# Mutational analysis of a nanobody designed against RlmH

The target is the rRNA large subunit m3Psi methyltransferase RlmH from Acidobacteriaceae.

Target sequence: MNRQAGRTPAYAILLDSRGKEYSSEEFAGQIGRLRDEGTQRLVLAVGPADGWSPEARQRADLLLSLGRMTLPHQLARVVLAEQVYRAFTILAGHPYHSGH

Starting nanobody, numbered sequentially along the chain: QVQLQESGGGLVQAGGSLRLSCAASGRITDDYTMGWFRQAPGKEREFVATVNLQTGKIVYADFVKGRFTLSRDNAKNMVYLQMNSLKPEDTAVYYCGAQGFFGGLYNANYYDYWGQGTQVTVSS

Modelled complex:
Amino acid sequence: MNRQAGRTPAYAILLDSRGKEYSSEEFAGQIGRLRDEGTQRLVLAVGPADGWSPEARQRADLLLSLGRMTLPHQLARVVLAEQVYRAFTILAGHPYHSGH
Amino acid sequence: QVQLQESGGGLVQAGGSLRLSCAASGRITDDYTMGWFRQAPGKEREFVATVNLQTGKIVYADFVKGRFTLSRDNAKNMVYLQMNSLKPEDTAVYYCGAQGFFGGLYNANYYDYWGQGTQVTVSS
Repeated sequence: MNRQAGRTPAYAILLDSRGKEYSSEEFAGQIGRLRDEGTQRLVLAVGPADGWSPEARQRADLLLSLGRMTLPHQLARVVLAEQVYRAFTILAGHPYHSGH
Repeated sequence: QVQLQESGGGLVQAGGSLRLSCAASGRITDDYTMGWFRQAPGKEREFVATVNLQTGKIVYADFVKGRFTLSRDNAKNMVYLQMNSLKPEDTAVYYCGAQGFFGGLYNANYYDYWGQGTQVTVSS
């Protein structure tokens, strides 16, 4: 049976302490692959303080970690937004990404 | 390194069923995606279904329309494709593939490892 997620174009990334860690270059590569496949929506979510439910994790396309340290939700959102922006600058060849 | 071996192909009449198996060996981790693709003569390799080993999420190609079900056995590193209500147009070599990146689910070029393929032939 096709789940609703298979019928929407959204790619869901959940921030999770047990998620996969990437360098900025690796993360840009993942976004580039999604773009090449025609992904039209990318959803990135910072989870509740108690973590994601098993059902939410199963619906995700990627569980992403920003590292082992604990970040408050608003700072995690800022870091995530900055890393998304940086990924697009890497894909475009913009000099914003110059090793930090 | 990951090695993949498909099995379960064969000849079946239209409306019939087959169950394909893919055994993964080597250093497969839970951040891999495994999937099934198929290739009919004269056509490009076509996405069928994938499972994200990190999350458990399964995605099917639109043509599947509920006829195929992907499942897995984590303890044995096995992925299965149950194919029901088979049609002659499902005739193809079915390949199991694996990739260590998330993204590019439908694009065979992003898959790093492939099995040898198993022939599925559906007669009318």

All structures and effects on binding described here are computational predictions, not measurements.

## 1. K57P

If K57P is engineered into the starting design, our first template, the target is predicted to find it a far looser partner. Lys57, in the nanobody's CDR2, lies against target Asp61 and forms a salt bridge with it. Proline removes the charge and constrains the backbone, either of which could explain why the mutant cannot be docked reliably.

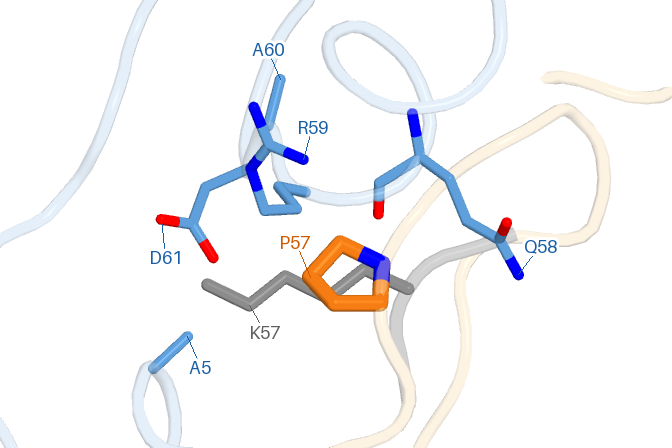
K57P laid onto the template's pose near target Gln58, Arg59 and Asp61, with the old side chain gray, the new one orange and target residues blue. These views use one predicted model apiece and draw its polar contacts as dashes; the text follows the consensus of the predictions, so the two can differ.

## 2. N52Y

Next to the template, the N52Y mutant is expected to bind much worse. Asn52 of CDR2 hydrogen-bonds to the backbone of target Asp61, and with tyrosine no credible complex emerges. A short amide suits a close approach to the main chain, where an aromatic ring probably has too little room.

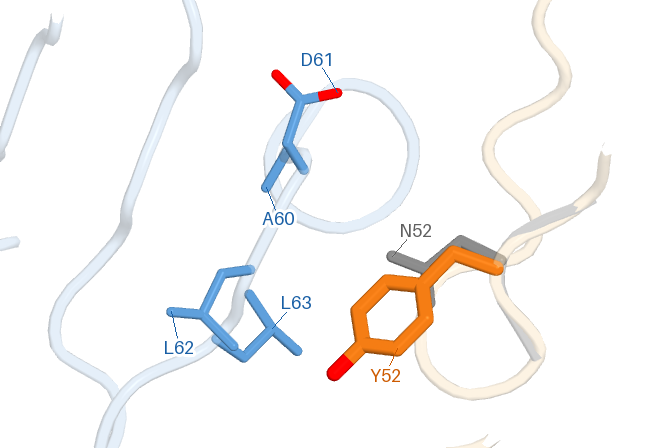
N52Y laid onto the template's pose beside target Ala60, Asp61, Leu62 and Leu63.

## 3. N52F+F102G

N52F+F102G is computed to be strongly unfavorable for binding. Phenylalanine cannot reproduce the hydrogen bond from Asn52 to the target backbone, while glycine removes the CDR3 ring that rests on target Leu62. The binding mode becomes uncertain. The result resembles that of N52Y, but the two mutations cannot be judged separately.

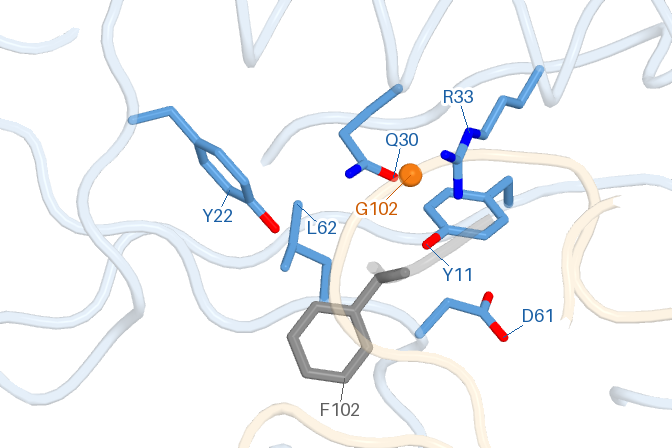
F102G laid onto the template's pose near target Tyr11, Tyr22 and Leu62.

## 4. K57Q

With K57Q, the nanobody is predicted to be a much looser partner. Glutamine is long and polar and leaves the backbone free, yet no dependable pose is found. This suggests that the charge pairing of Lys57 with target Asp61 matters in itself.

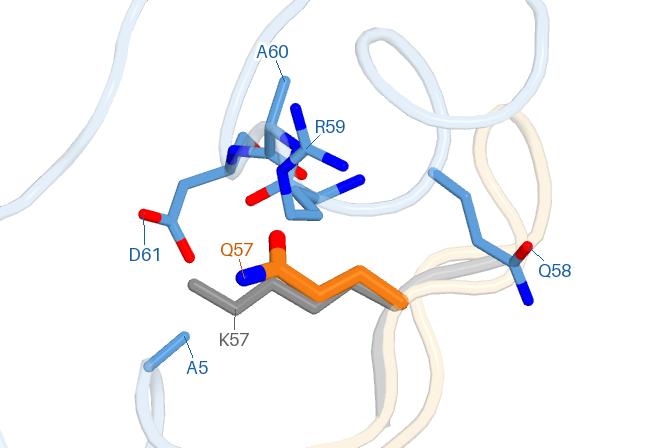
K57Q laid onto the template's pose near target Gln58, Arg59 and Asp61.

## 5. K57A

Compared with the template, K57A binds far worse in the prediction, and its position on the target is again unresolved. Alanine offers target Asp61 neither charge nor reach. Three different replacements of Lys57 now share one result, most simply explained by the missing salt bridge.

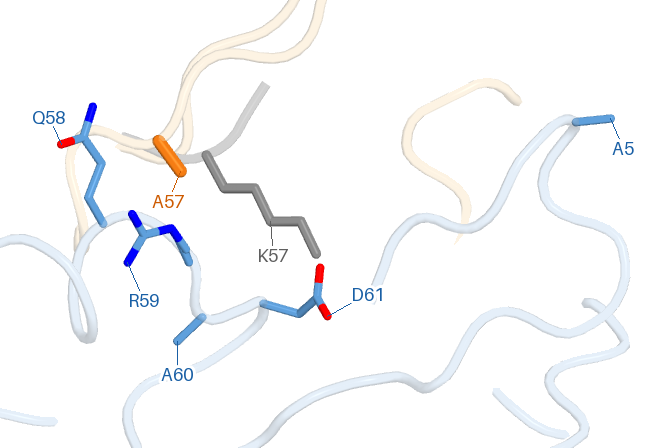
K57A shown with target Gln58, Arg59, Ala60 and Asp61.

## 6. F102L

F102L is predicted to be highly favorable for binding. In CDR3, Phe102 lies against target Leu62, whereas Leu102 hydrogen-bonds through its backbone to target Tyr11. Nanobody Gln99 and the Tyr110 backbone gain hydrogen bonds to target Arg33, and Tyr110 settles against target Glu37. In exchange, the backbones of nanobody Tyr106 and Asn107 release Glu37, and Tyr110 loses its bond to target Asp36. Leucine, still hydrophobic but more compact, may let the loop seat better. This mutant becomes the template.

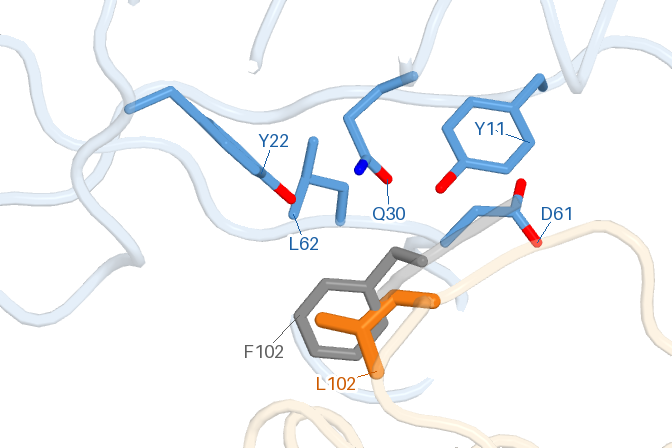
F102L shown with target Tyr11, Tyr22, Gln30 and Leu62.

## 7. V59E

If V59E is introduced, the target is expected to find the nanobody a looser partner. Val59 of CDR2 only grazes target Met1. Glutamate brings a negative charge close to target Asp61, and repulsion beside the partner of nanobody Lys57 is the likely cost.

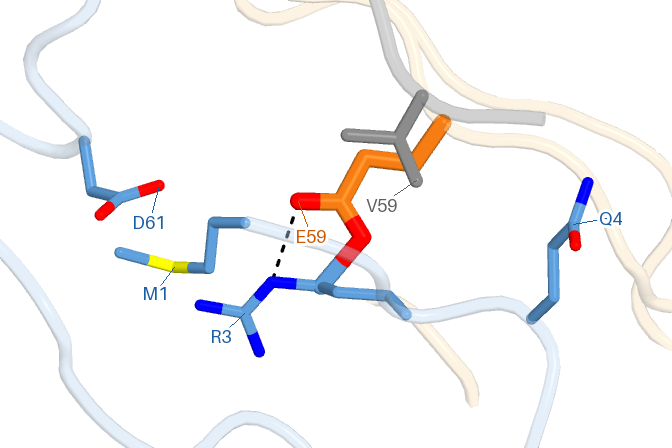
V59E shown with target Met1, Arg3, Gln4 and Asp61.

## 8. G103L+Y110R

Relative to the template, G103L+Y110R has much poorer predicted binding. Both positions are in CDR3. Gly103 merely brushes target Tyr11 and Leu34, while leucine presses against both and against target Arg33. Tyr110 lies on Arg33 and target Glu37, with a backbone bond to the former; arginine instead forms a salt bridge with Glu37 but sits near the like charge of Arg33. Crowding, repulsion or the lost ring could each outweigh the added contacts.

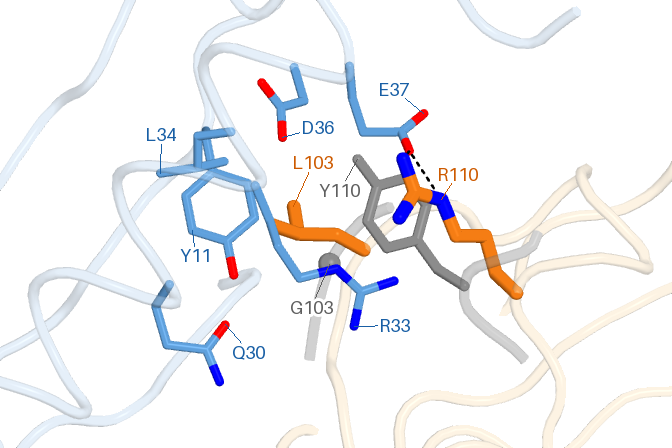
G103L+Y110R shown with target Tyr11, Arg33, Leu34 and Glu37.

## 9. Y106L

Y106L is modelled as unfavorable for binding. Tyr106 of CDR3 has no persistent contact, and Leu106 gains a backbone hydrogen bond to target Glu37, but the nanobody shifts. Its Phe101 moves from target Gln30 to Glu26, and the bonds from its Gln99 to target Arg33 and its Leu102 to target Tyr11 disappear. Tyr106 may therefore support the loop's shape indirectly.

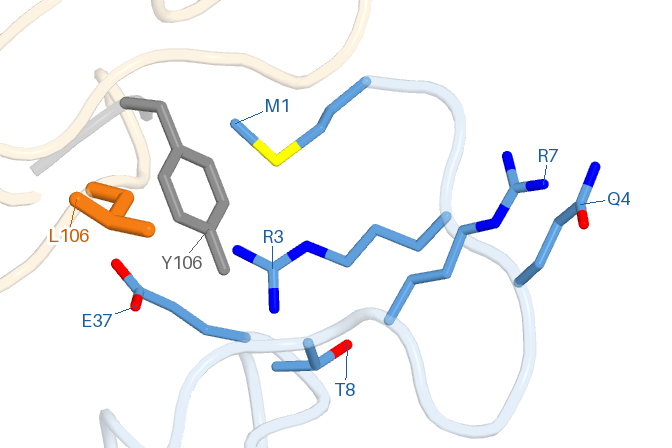
Y106L shown with target Met1, Arg7, Thr8 and Glu37.

## 10. Q99R+N107D

Given Q99R+N107D, the target is predicted to find the nanobody a tighter partner. In CDR3, Gln99 hydrogen-bonds to target Arg33, whereas Arg99 forms a salt bridge with target Glu37 despite lying near Arg33. Position 107 makes no lasting contact as either residue. Nanobody Lys57 adds a main-chain bond with target Gln58 and contact with target Arg59, although the Tyr110 backbone bond to Arg33 is lost. The new salt bridge is a plausible cause, but neither mutation is tested alone. Both enter the template.

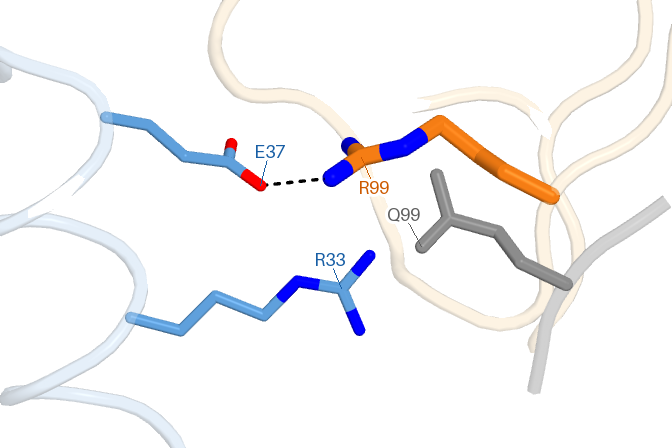
Q99R shown with target Arg33 and Glu37.

## 11. R99S+F101L

Against this template, R99S+F101L is computed to bind far worse. Serine gives up the salt bridge to target Glu37 and makes no stable contact in its place. Phe101 of CDR3 covers target Gln30, Arg33 and Leu34, but leucine reaches only the first two. The pose also moves. Shortening either side chain could be responsible.

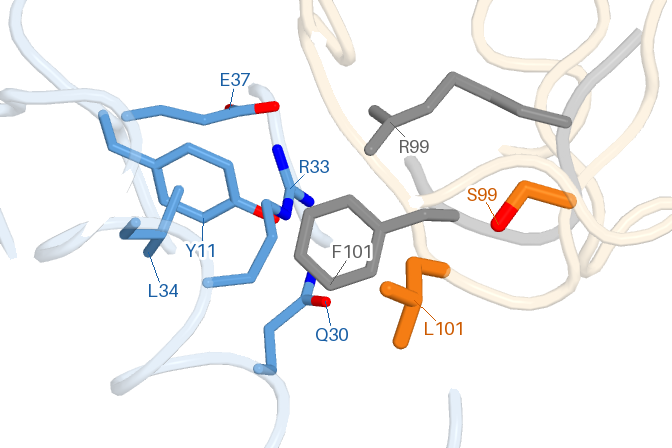
R99S+F101L shown with target Gln30, Arg33, Leu34 and Glu37.

## 12. G104R

G104R is expected to be unfavorable for binding. Gly104 of CDR3 makes only glancing contact with target Tyr11, and arginine does little more with target Glu37 and Thr39, forming no salt bridge. Nanobody Phe101 gains contact with Glu37, but Lys57 loses its hold on target Gln58 and Arg59. A large side chain here may disturb how the nanobody sits.

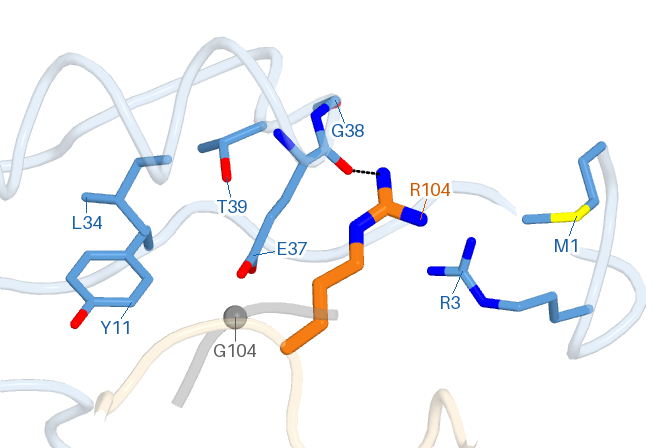
G104R shown with target Tyr11, Glu37 and Thr39.

## 13. T55L

If T55L is built in, the nanobody is predicted to become a far looser partner. Thr55 of CDR2 hydrogen-bonds to the backbone of target Ala60 and nestles against Ala60 and Leu63. Leucine touches the whole target stretch from Ala60 to Leu63 but cannot make that bond, and nanobody Lys57 withdraws from target Gln58 and Arg59. Broader hydrophobic contact apparently cannot replace a small, well-placed hydroxyl.

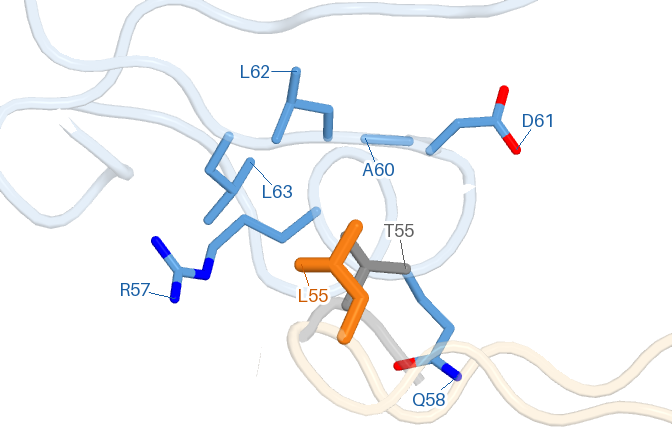
T55L shown with target Ala60, Asp61, Leu62 and Leu63.

## 14. G103A

Next to the template, G103A is modelled to bind about equally well. Glycine skims target Tyr11 and Asp61, and alanine skims Tyr11 and Leu34, while nanobody Tyr106 picks up contact with target Arg7. A methyl group seems to fit without adding much, and the template keeps glycine.

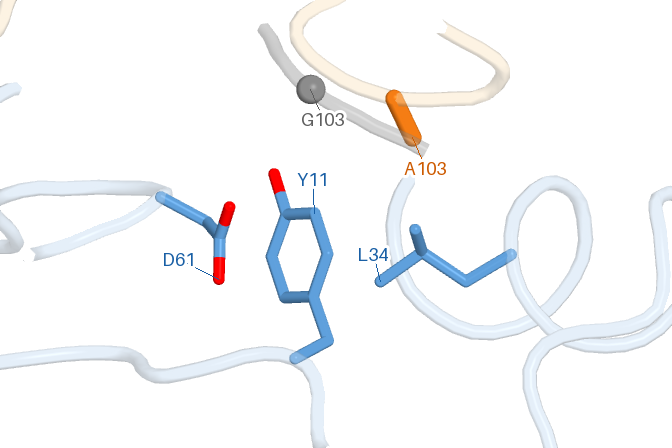
G103A shown with target Tyr11, Leu34 and Asp61.

## 15. R99K

R99K is predicted to be very unfavorable for binding. Lysine preserves the charge with which Arg99 pairs with target Glu37, yet the mutant has no convincing pose. Positive charge alone thus seems insufficient. Arginine's longer reach and flat, multiply hydrogen-bonding tip may be what suits the site between target Arg33 and Glu37.

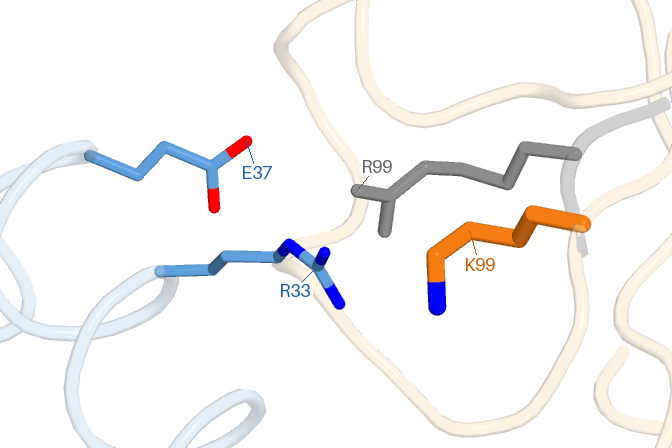
R99K shown with target Arg33 and Glu37.

## 16. L105S

With L105S, the target is expected to find the nanobody a tighter partner. Leu105 of CDR3 rests on target Glu37, whereas serine scarcely reaches it, so the contacts do not explain the gain. A small polar residue may simply be more comfortable than a hydrophobic one beside a carboxylate. The mutation joins the template.

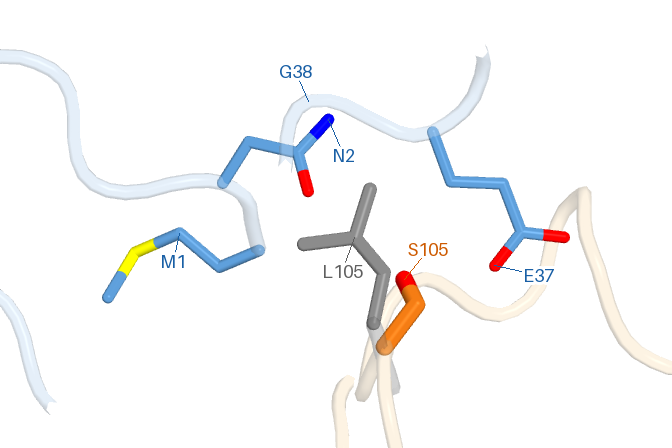
L105S shown with target Met1, Asn2, Glu37 and Gly38.

## 17. G104L

Compared with the updated template, G104L binds worse in the model. Gly104 lightly touches target Tyr11, Leu34 and Thr39. Leu104 forms a main-chain hydrogen bond with target Met1, which nanobody Tyr106 also contacts, but Phe101 and Leu102 both lose target Tyr11 and Lys57 loses target Arg59. As with arginine, bulk here seems to displace more useful contacts.

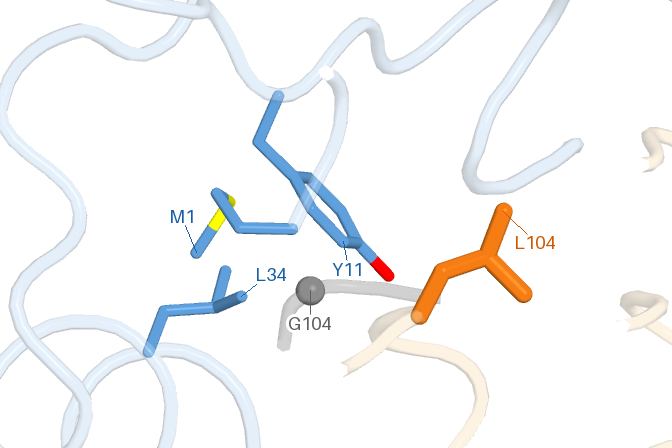
G104L shown with target Met1, Tyr11 and Leu34.

## 18. F101Y+Y110M

F101Y+Y110M is computed to be strongly unfavorable for binding. Phe101 spans target Tyr11, Gln30, Arg33 and Leu34, while tyrosine retains only Gln30. Met110 lies against target Glu37, as Tyr110 does. The contacts suggest that the added hydroxyl at 101 fits poorly in a partly hydrophobic patch, though the methionine may also contribute.

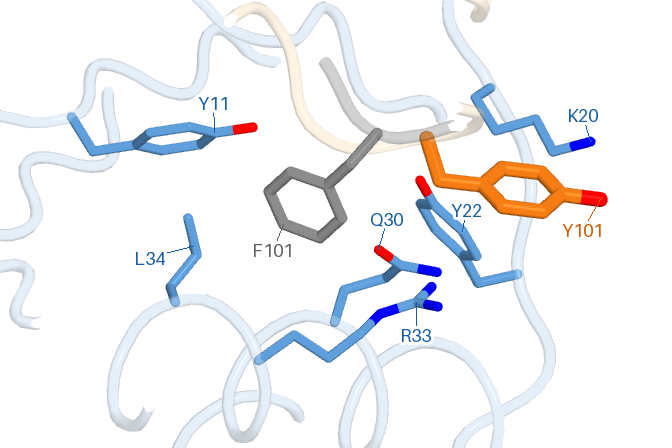
F101Y shown with target Tyr11, Gln30, Arg33 and Leu34.

## 19. R99E+L102M

If R99E+L102M is engineered in, the target is predicted to find the nanobody a much looser partner. Glutamate reverses the charge facing target Glu37, and methionine replaces the leucine whose backbone bonds to target Tyr11. No trustworthy complex results. Repulsion from Glu37 is plausible, but the two effects cannot be separated.

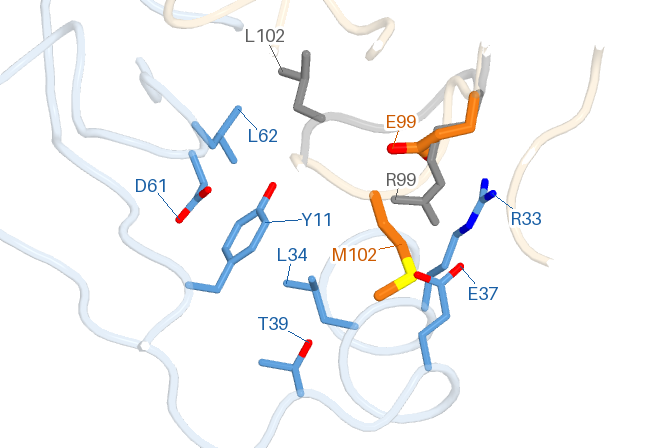
R99E+L102M laid onto the template's pose near target Tyr11, Arg33, Glu37 and Leu62.

## The final design and what the target favors

The best design carries Q99R+F102L+L105S+N107D. It has a confidently modelled interface and is predicted to bind far better than the starting nanobody.

Final sequence: QVQLQESGGGLVQAGGSLRLSCAASGRITDDYTMGWFRQAPGKEREFVATVNLQTGKIVYADFVKGRFTLSRDNAKNMVYLQMNSLKPEDTAVYYCGARGFLGGSYDANYYDYWGQGTQVTVSS

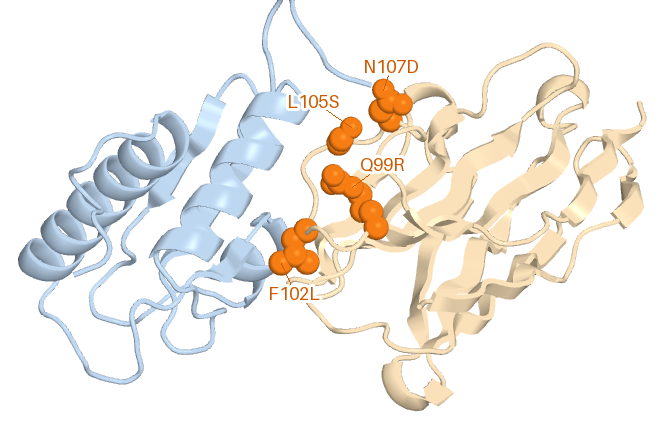
The whole final complex, with the target pale blue, the nanobody pale orange and side chains that differ from the start as orange spheres.

Along the target segment from Arg59 to Leu63, the predictions favor precise polar contacts from CDR2: lysine at 57 to pair with Asp61, and compact asparagine at 52 and threonine at 55 to bond to the backbone. Nanobody Gln54 also bonds to the backbone of target Leu63, and Asp31 of CDR1 pairs with target Lys20, although neither is mutated here.

In CDR3, they favor phenylalanine at 101 against target Tyr11, Gln30, Arg33 and Leu34, and leucine at 102 with its backbone bonded to Tyr11. Target Glu37 is best met by arginine at 99, with tyrosine alongside at 110, though the replacements at 101 and 110 all come in double mutants. The intervening loop does best with glycine or alanine at 103, glycine at 104, serine at 105 and tyrosine at 106; the separate value of Asp107 is unknown.

The predictions argue against removing the charge at 57, placing an acid near target Asp61, substituting lysine for arginine at 99, and adding bulk at 52, 55 or 104. New contacts are a poor guide when they come at the expense of these anchors.